# Mutational analysis of a helical minibinder against a Flavobacteriaceae fibronectin type-III domain-containing protein

The starting design was a 64-residue minibinder that lay against its target, a fibronectin type-III domain-containing protein from Flavobacteriaceae, by way of two helices and their connecting loop. All structures and binding outcomes described here were computed from models of the complex rather than measured.

Target sequence: MKRALTLFFGIAALLACEELLEVPNISEQQVQILAPVNGSIVTDSIVRLSWEGLSDAEGYVVQVAQPSFGNAAQLTVDTILPIDTTFVGTRLTTRLPNNSYEWRVKAFNSGFETEFALSAFEVNR

Starting design: SNYMRAMKLRRVAKQVRIMDKIIEATLKTLYEEQGMSPEEVAEAADILLSVKDWKVKQLLKQVQ

The two are predicted to dock like this:
């Protein structure tokens, strides 16, 4: 009797898995770009892209286009950054030659994603 | 998205680890605390693993 109850509770626990893992809907939230801000001129070809993260994000998509997303033949940077530690996931460093650029970043988790935040900048070294 | 699918797979992997801990704890209780024979524990393990396999299949259907 006691053994059968133990096995039954083990089976019930297995069947209950996953339904306890709800994912927050972050689609209405906004990633805040920190740098380069819209309209800025960067004087170093080593560009540090940074943003303020969202607490319920599991990763970010970061993209850079030259001169803009509307006028680029292809993306200069197209990177997915999953969060795997508390020290990573809110910045990306890339080398960009002198040009005009746009960059954008969105957050995602397993069920939802935000809109892109967008900034235009120039590199003039 | 491929990145959202990858996150769903990471969640499935987390659930598999939780299920393995449940199975281990259940079998340990049956053997160490309730005196189940090694043969009976093997039969209980087969049952629990079959349930886990079925559950993993259900979780993977949600990943698409």
């Amino acid at each position: 009797m006691k053994r059968a109850l133990t096995l039954f509770f083990g089976i019930a626990a297995l069947l209950a898995c996953e339904e306890l893992l709800e994912v927050p809907n972050i689609s209405e939230q906004q990633v805040q770009i920190l740098a380069p801000v819209n309209g800025s001129i960067v004087t170093d070809s080593i560009v540090r892209l940074s943003w303020e993260g969202l607490s319920d994000a599991e990763g970010y998509v970061v993209q850079v286009a030259q001169p803009s997303f509307g006028n680029a033949a292809q993306l200069t940077v197209d990177t997915i950054l999953p969060i795997d530690t508390t020290f990573v996931g809110t910045r990306l460093t890339t080398r960009l030659p002198n040009n005009s650029y746009e960059w954008r970043v969105k957050a995602f988790n397993s069920g939802f994603e935000t809109e892109f935040a967008l900034s235009a900048f120039e590199v003039n070294r | 998205s491929n990145y959202m699918r990858a996150m769903k797979l990471r969640r499935v992997a987390k659930q598999v680890r939780i299920m393995d801990k449940i199975i281990e704890a259940t079998l340990k209780t049956l053997y160490e605390e309730q005196g189940m024979s090694p043969e009976e524990v093997a039969e209980a393990a087969d049952i629990l693993l079959s349930v886990k396999d079925w559950k993993v299949k259900q979780l993977l259907k949600q990943v698409q």

The binder's first helix spanned two regions of the target. Near its beginning, Tyr3, Met4, Met7 and Lys8 met a surface of strands and loops around target Phe108, and binder Arg11 formed a salt bridge with target Glu58. From Gln15 onward it followed the target's largely hydrophobic N-terminal helical segment. The second helix returned along that segment, placing Glu40 against target Arg3 and setting Leu48 and Val51 among the target's aliphatic side chains.

## Trial 1. Leu30→Val

Replacing Leu30 with valine, late in the first helix, gave a poorer predicted binder than the starting design, which remained the running best. Leucine had rested against target Arg3 and Thr6, whereas valine touched Thr6 and Leu7. Target Leu7 also exchanged binder Leu48 for Thr26 and Ala44. The shorter, β-branched residue may have been less able to reach Arg3 and less suited to a helix.

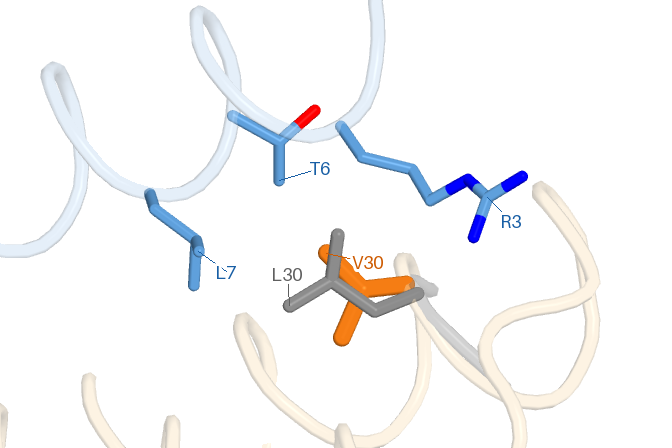
Leu30→Val is shown with the old side chain in gray, the new one in orange, and target Arg3, Thr6 and Leu7 in blue. Throughout, dashed lines are the polar contacts of just the one model drawn; the text follows the consensus of the predictions, so the two can differ.

## Trial 2. Met4→Arg and Gln34→Glu

The combination of Met4→Arg and Gln34→Glu, at opposite ends of the first helix, ranked worse and was discarded. Arg4 formed a salt bridge with target Glu113 but gave up methionine's contacts with target Gly111 and Phe112. Glu34 kept the glutamine's hydrogen bonds to target Arg3 and Thr6. An exposed charge pair may have been a poor substitute for nonpolar contact, although the two mutations could not be separated.

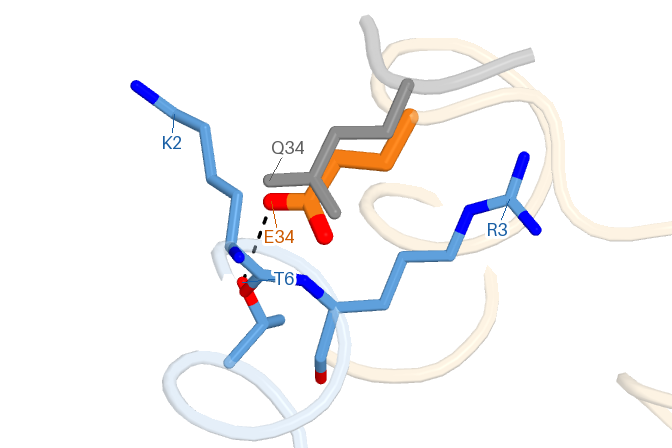
Gln34→Glu is shown beside target Lys2, Arg3 and Thr6.

## Trial 3. Gln15→Leu

With Gln15→Leu, in the middle of the first helix, predicted affinity rose, and the variant became the running best. Leucine retained the contacts with target Cys17 and Leu21 and added Glu18. Binder Arg11 and Lys14 gained salt bridges to target Glu18 and Glu58, respectively, though Met4 left target Gly111 and Phe112. A nonpolar side chain probably suited the cysteine and leucine opposite it better than an amide, which is costly to remove from water.

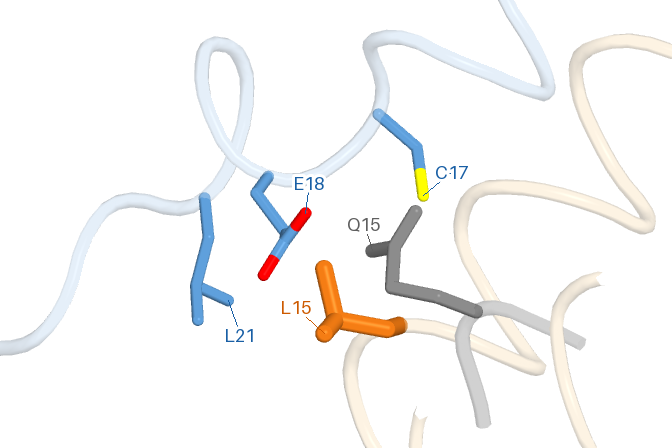
Gln15→Leu is shown with target Cys17, Glu18 and Leu21.

## Trial 4. Met7→His and Leu15→Ile

The modelled interface deteriorated when Met7→His and Leu15→Ile were made together, and neither was kept. His7 still met target Phe108 and Ser110 but lost Asn109, while Ile15 held target Glu18 and Leu21 but lost Cys17. Binder Lys14 also parted from target Glu58 and Ser110. Either the polar ring at position 7 or the altered branching at position 15 could have loosened the fit.

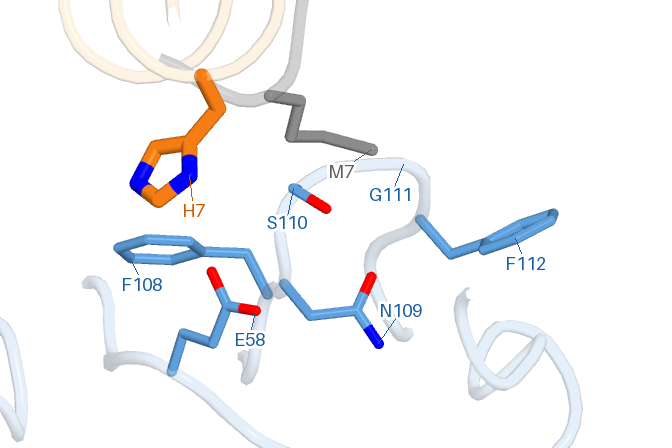
Met7→His is shown near target Glu58 and the stretch from Phe108 to Phe112.

## Trial 5. Thr29→Ile

The first-helix mutation Thr29→Ile was predicted to be tolerated, leaving the running best unchanged. Both side chains touched only target Thr6. Since both are β-branched, the result suggested that exchanging the hydroxyl for extra hydrocarbon offered little at this site.

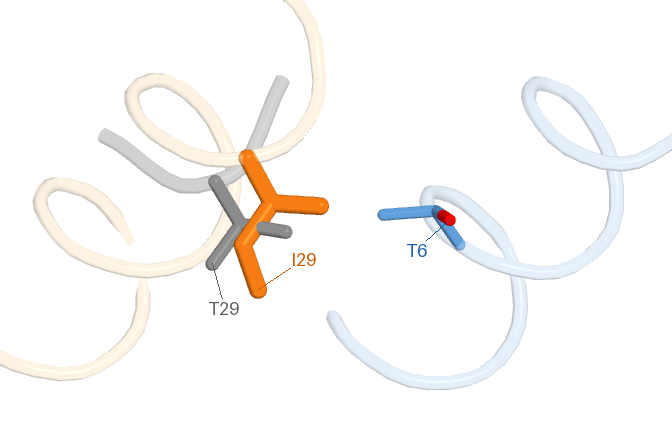
Thr29→Ile is shown opposite target Thr6.

## Trial 6. Ile18→Met and Leu59→Ile

Pairing Ile18→Met in the first helix with Leu59→Ile in the second produced a better predicted binder, and both were carried forward. Position 18 kept target Leu20 and released Leu21, while position 59 moved from target Glu18 onto Leu21, a more natural partner for an aliphatic side chain. Binder Met4 gained target Phe108, Gly111 and Phe112, although Arg11 lost its salt bridge to target Glu18. Such distant changes suggested that the binder had resettled, but this trial alone could not assign the benefit to either mutation.

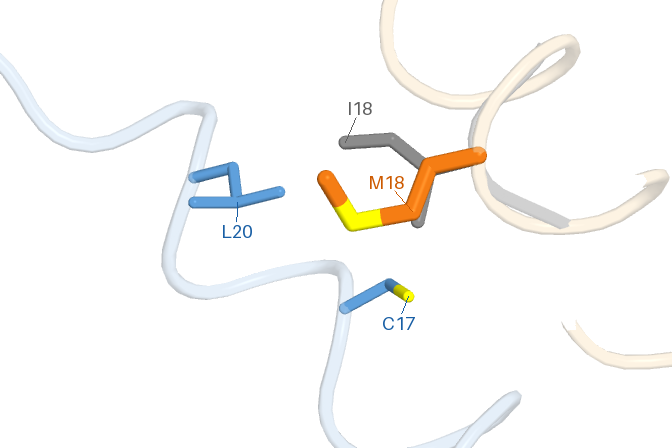
Ile18→Met is shown with target Cys17 and Leu20, the old binder laid onto the new pose.

## Trial 7. Glu24→Ser and Thr29→Ile

Together, Glu24→Ser and Thr29→Ile in the first helix ranked far worse and were rejected. Position 24 had no persistent target contact in either form, and position 29 stayed against target Thr6, so the contacts did not explain the fall. Because Thr29→Ile had been tolerated in an earlier background, suspicion fell on Ser24, which favors helices less than glutamate does, or on the combination.

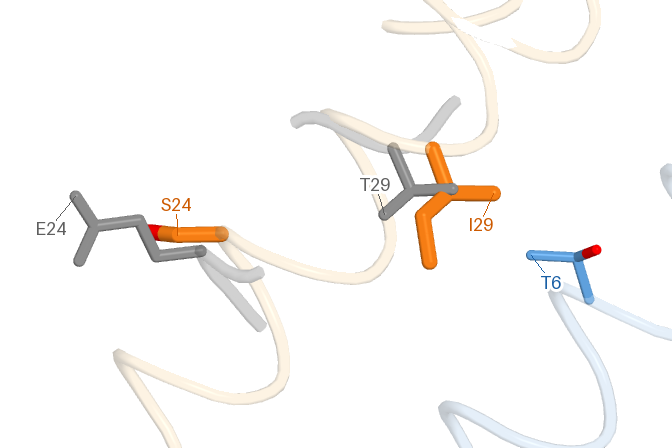
Thr29→Ile and Glu24→Ser are shown with target Thr6.

## Trial 8. Met18→Ile

The reversion Met18→Ile left predicted affinity about the same, and methionine stayed in the running best. Either hydrophobic residue reached target Leu20. This implied that the gain in trial 6 owed more to Ile59 than to Met18.

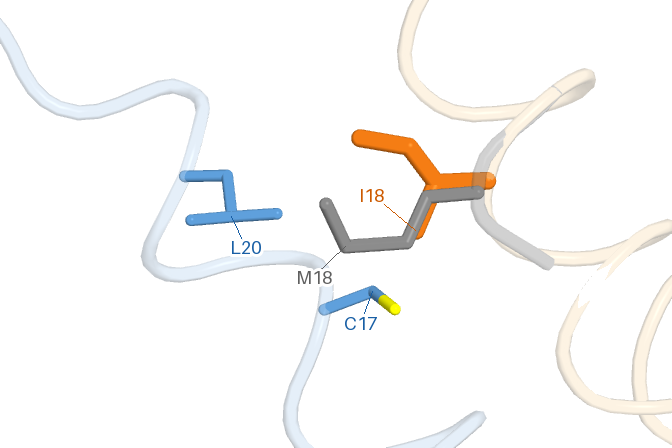
Met18→Ile is shown alongside target Cys17 and Leu20.

## Trial 9. Met4→Gln and Gln34→Glu

Introducing Met4→Gln with Gln34→Glu was predicted to be severely damaging, and the pair was dropped. Met4 had lain across target Phe108, Gly111, Phe112 and Glu113, whereas glutamine offered only a hydrogen bond to the Phe112 backbone. Glu34 again preserved the hydrogen bonds to target Arg3 and Thr6. Lost packing at position 4 seemed the likelier cause, though a cost from the new charge at position 34 could not be excluded.

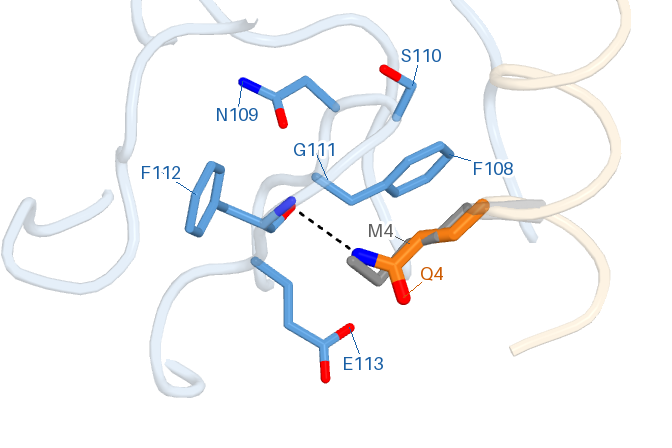
Met4→Gln is shown against target residues Phe108 through Glu113.

## Trial 10. Met7→Phe and Ile22→Ala

A variant carrying Met7→Phe and Ile22→Ala ranked level with the running best and did not replace it. Phe7 kept methionine's contacts with target Glu58, Phe108 and Ser110 and extended to Pro82. Ala22 only grazed target Leu14, where isoleucine had covered both Ala13 and Leu14. A gain from the aromatic ring may have offset a loss at position 22, or both mutations may have been nearly neutral.

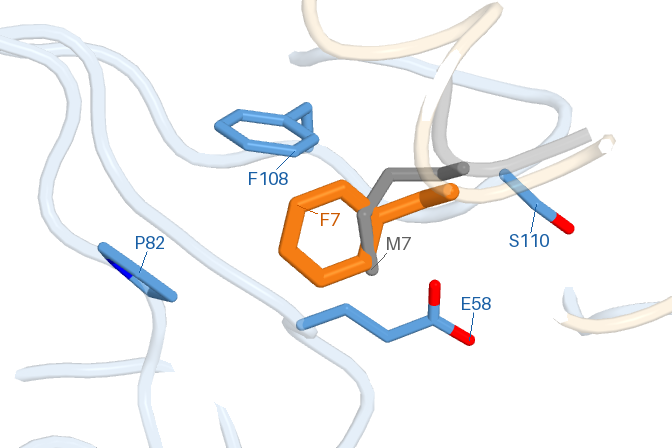
Met7→Phe is shown among target Glu58, Pro82, Phe108 and Ser110.

## Trial 11. Met7→His

On its own, Met7→His made predicted affinity fall sharply, so methionine was retained. Histidine stayed against target Phe108 and Ser110 but lost Glu58. Binder Arg11 also lost its contact with target Val23 and its hydrogen bond to the backbone of target Leu20. Set beside the phenylalanine variant, this suggested that histidine's polarity was more troublesome than its ring shape.

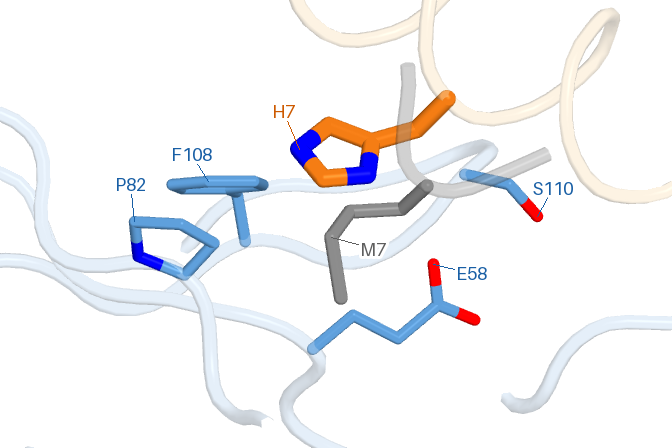
Met7→His is shown with target Glu58, Pro82, Phe108 and Ser110.

## Trial 12. Lys52→Met

In the second helix, Lys52→Met was predicted to be advantageous and joined the running best. Lysine and methionine alike made only glancing contact with target Leu14, so the contacts offered no explanation. Removing a charge near a hydrophobic surface, or improving packing within the binder, might have contributed.

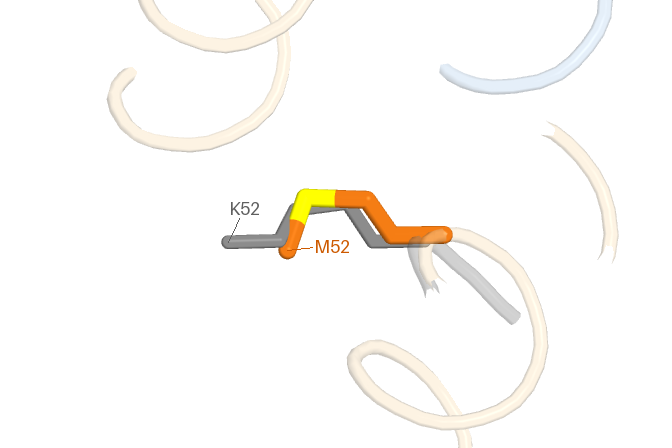
Lys52→Met is shown with no target residue near enough to be drawn.

## Trial 13. Met7→Ile and Ile22→Val

The double mutation Met7→Ile and Ile22→Val yielded a much poorer predicted binder and was not adopted. Both positions kept their target partners: Glu58, Phe108 and Ser110 for residue 7, and Ala13 and Leu14 for residue 22. However, binder Tyr3 lost target Phe108 and its hydrogen bond to Glu113, and binder Met4 lost target Gly111. Branching close to the backbone at position 7 may have displaced these neighbors, but the smaller Val22 could also have been responsible.

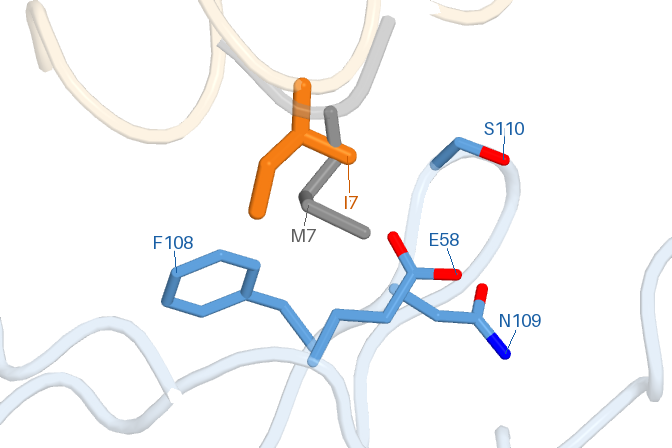
Met7→Ile is shown with target Glu58, Phe108, Asn109 and Ser110, the old binder superposed on the new pose.

## Trial 14. Tyr3→Ser

After Tyr3→Ser, at the start of the first helix, the modelled interface deteriorated greatly, and the running best stood. Tyrosine had set its ring against target Val61, Ile80 and Phe108 while hydrogen bonding to Lys106 and Glu113. Serine retained only Ile80. Although it also bears a hydroxyl, it was presumably too short to cover the hydrophobic strand surface or reach the charged partners.

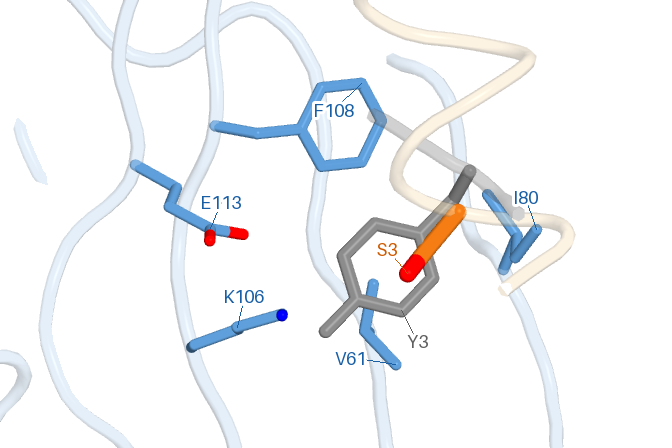
Tyr3→Ser is shown with target Val61, Ile80, Lys106, Phe108 and Glu113.

## Trial 15. Met4→Asn

The single mutation Met4→Asn ranked far worse and was set aside. Asparagine made no lasting contact with the target, abandoning Phe108, Gly111, Phe112 and Glu113. Farther along the helix, Met7 lost target Glu58, and Arg11 lost target Leu20 and Val23. This trial isolated position 4 and supported the inference that a long nonpolar side chain helped to seat this end of the binder.

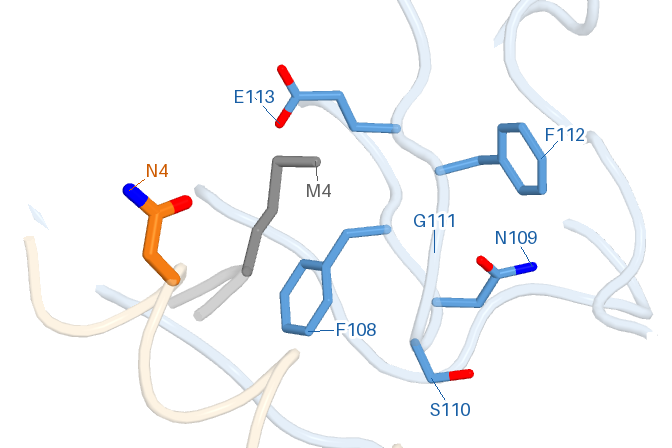
Met4→Asn is shown beside the target segment from Phe108 to Glu113.

## Trial 16. Tyr3→Met

With Tyr3→Met, predicted affinity fell steeply, and tyrosine was kept. Methionine reached target Ile80 and Phe108 but missed Val61 and made neither hydrogen bond to Lys106 or Glu113. Binder Met4 also slipped off target Phe108. Hydrophobicity alone therefore appeared insufficient at a site where tyrosine supplied both a broad ring and a polar tip.

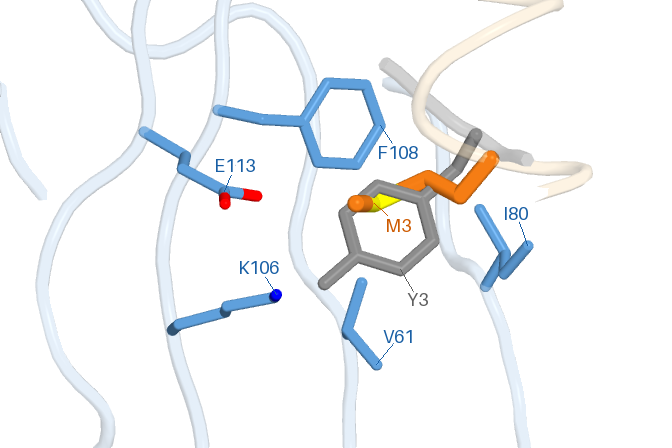
Tyr3→Met is shown among target Val61, Ile80, Lys106, Phe108 and Glu113.

## Trial 17. Ile22→Val and Gln62→Asn

Shortening a side chain in each helix through Ile22→Val and Gln62→Asn was predicted to be highly damaging, and neither was retained. Val22 still met target Ala13 and Leu14, while Asn62 lost what had been only a marginal contact with target Glu18. These small differences did not account for so large an effect. Val22 was shared with trial 13 but was never tested alone, and the tolerated variant containing Ala22 argued against a simple need for bulk.

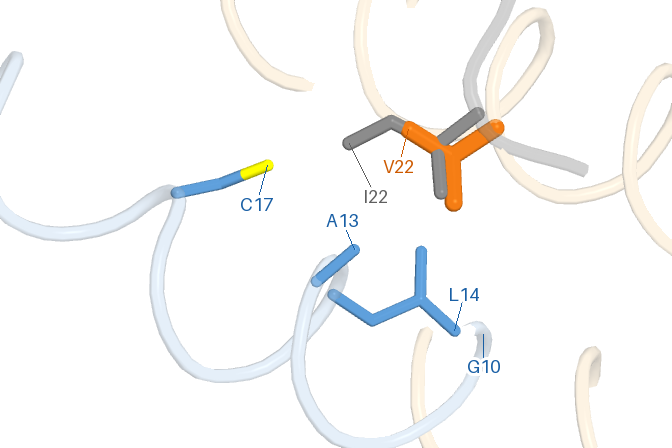
Ile22→Val is shown facing target Gly10, Ala13, Leu14 and Cys17.

## Trial 18. Ile59→Leu

The reversion Ile59→Leu gave a far poorer predicted binder, so isoleucine remained. Residue 59 moved from target Leu21 back to Glu18. Binder Arg11 regained its salt bridge with target Glu18, while Met4 lost target Phe108, Gly111 and Phe112, reversing much of the rearrangement in trial 6. Together with trial 8, this identified Ile59 as the useful member of that pair, probably because its shape favored a pose that engaged both target Leu21 and the distant loop.

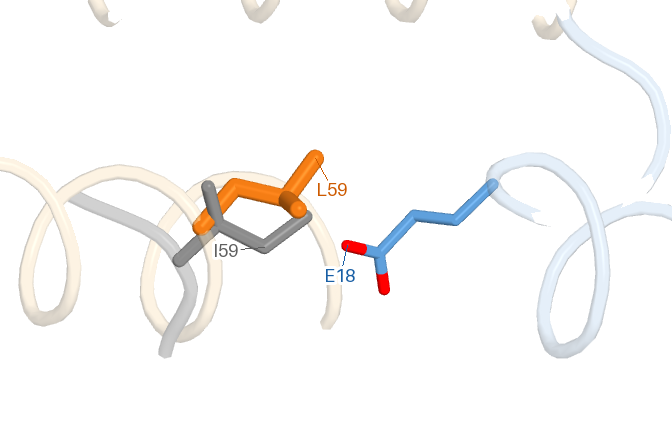
Ile59→Leu is shown with target Glu18, the old binder overlaid on the new pose.

## Trial 19. Met4→Tyr and Arg11→Gln

When Met4→Tyr was combined with Arg11→Gln, the design ranked far worse and was rejected. Despite its size, Tyr4 found no stable contact in place of methionine's hold on target Phe108 and the adjoining loop. Gln11 touched target Ser110 but lacked arginine's salt bridge to Glu58, its hydrogen bond to the Leu20 backbone and its contact with Val23. Binder Tyr3 also lost its hydrogen bond to target Lys106. Either mutation could plausibly have caused the decline.

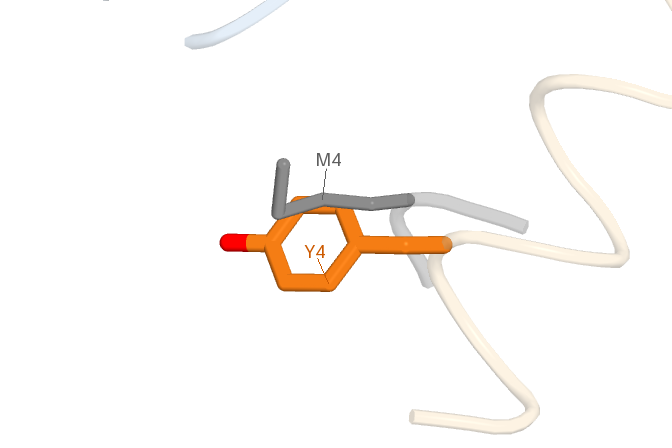
Met4→Tyr is shown with the old binder laid onto the new pose and no target residue close enough to draw.

## The best design and what the target favors

The best design overall emerged from trial 12 and carried Gln15→Leu, Ile18→Met, Lys52→Met and Leu59→Ile. It ranked far better than the starting design, and its interface was predicted with confidence.

Final design: SNYMRAMKLRRVAKLVRMMDKIIEATLKTLYEEQGMSPEEVAEAADILLSVMDWKVKQILKQVQ

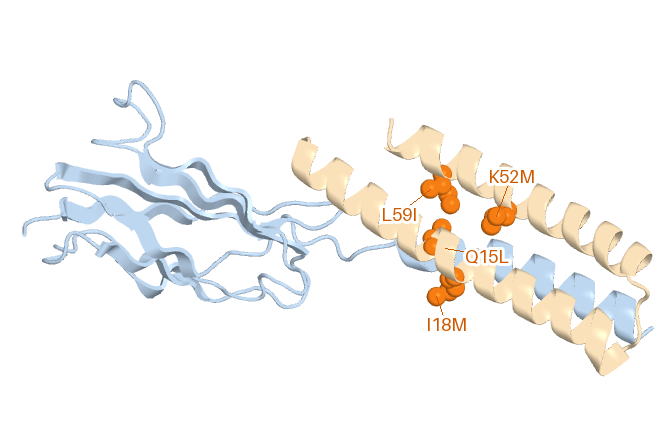
The whole final complex is shown with the target in pale blue, the binder in pale orange, and the side chains that differ from the start as orange spheres.

On the strands and loop around target Phe108, the predictions favored tyrosine at binder position 3, combining aromatic contact with hydrogen bonds, and long, flexible methionines at positions 4 and 7. Phenylalanine at position 7 was tolerated alongside Ala22. Binder Arg11 linked target Glu58 to the backbone of target Leu20, although its contribution was never isolated.

Along the target's helical segment, the predictions favored nonpolar residues of particular shapes: leucine at binder position 15 and isoleucine at 59, both against target Leu21. Position 18 accepted methionine or isoleucine, and methionine was preferred to lysine at 52 for reasons the contacts did not reveal. Binder Met19, Ile22, Ile23, Leu48 and Val51 surrounded target Leu14, while Leu30, Gln34 and Glu40 held target Arg3 through packing, hydrogen bonds and a salt bridge, respectively.

The predictions disfavored serine or methionine at binder position 3, polar replacements at 4 and 7, valine at 30 and leucine at 59. Ile7, Gln11, Ile15, Val22, Ser24, Glu34 and Asn62 appeared only in poorer double mutants and so warranted more tentative caution. Overall, the modelled target favored well-fitted, largely nonpolar contact at both regions at once, and a new salt bridge or hydrogen bond did not make up for losing it.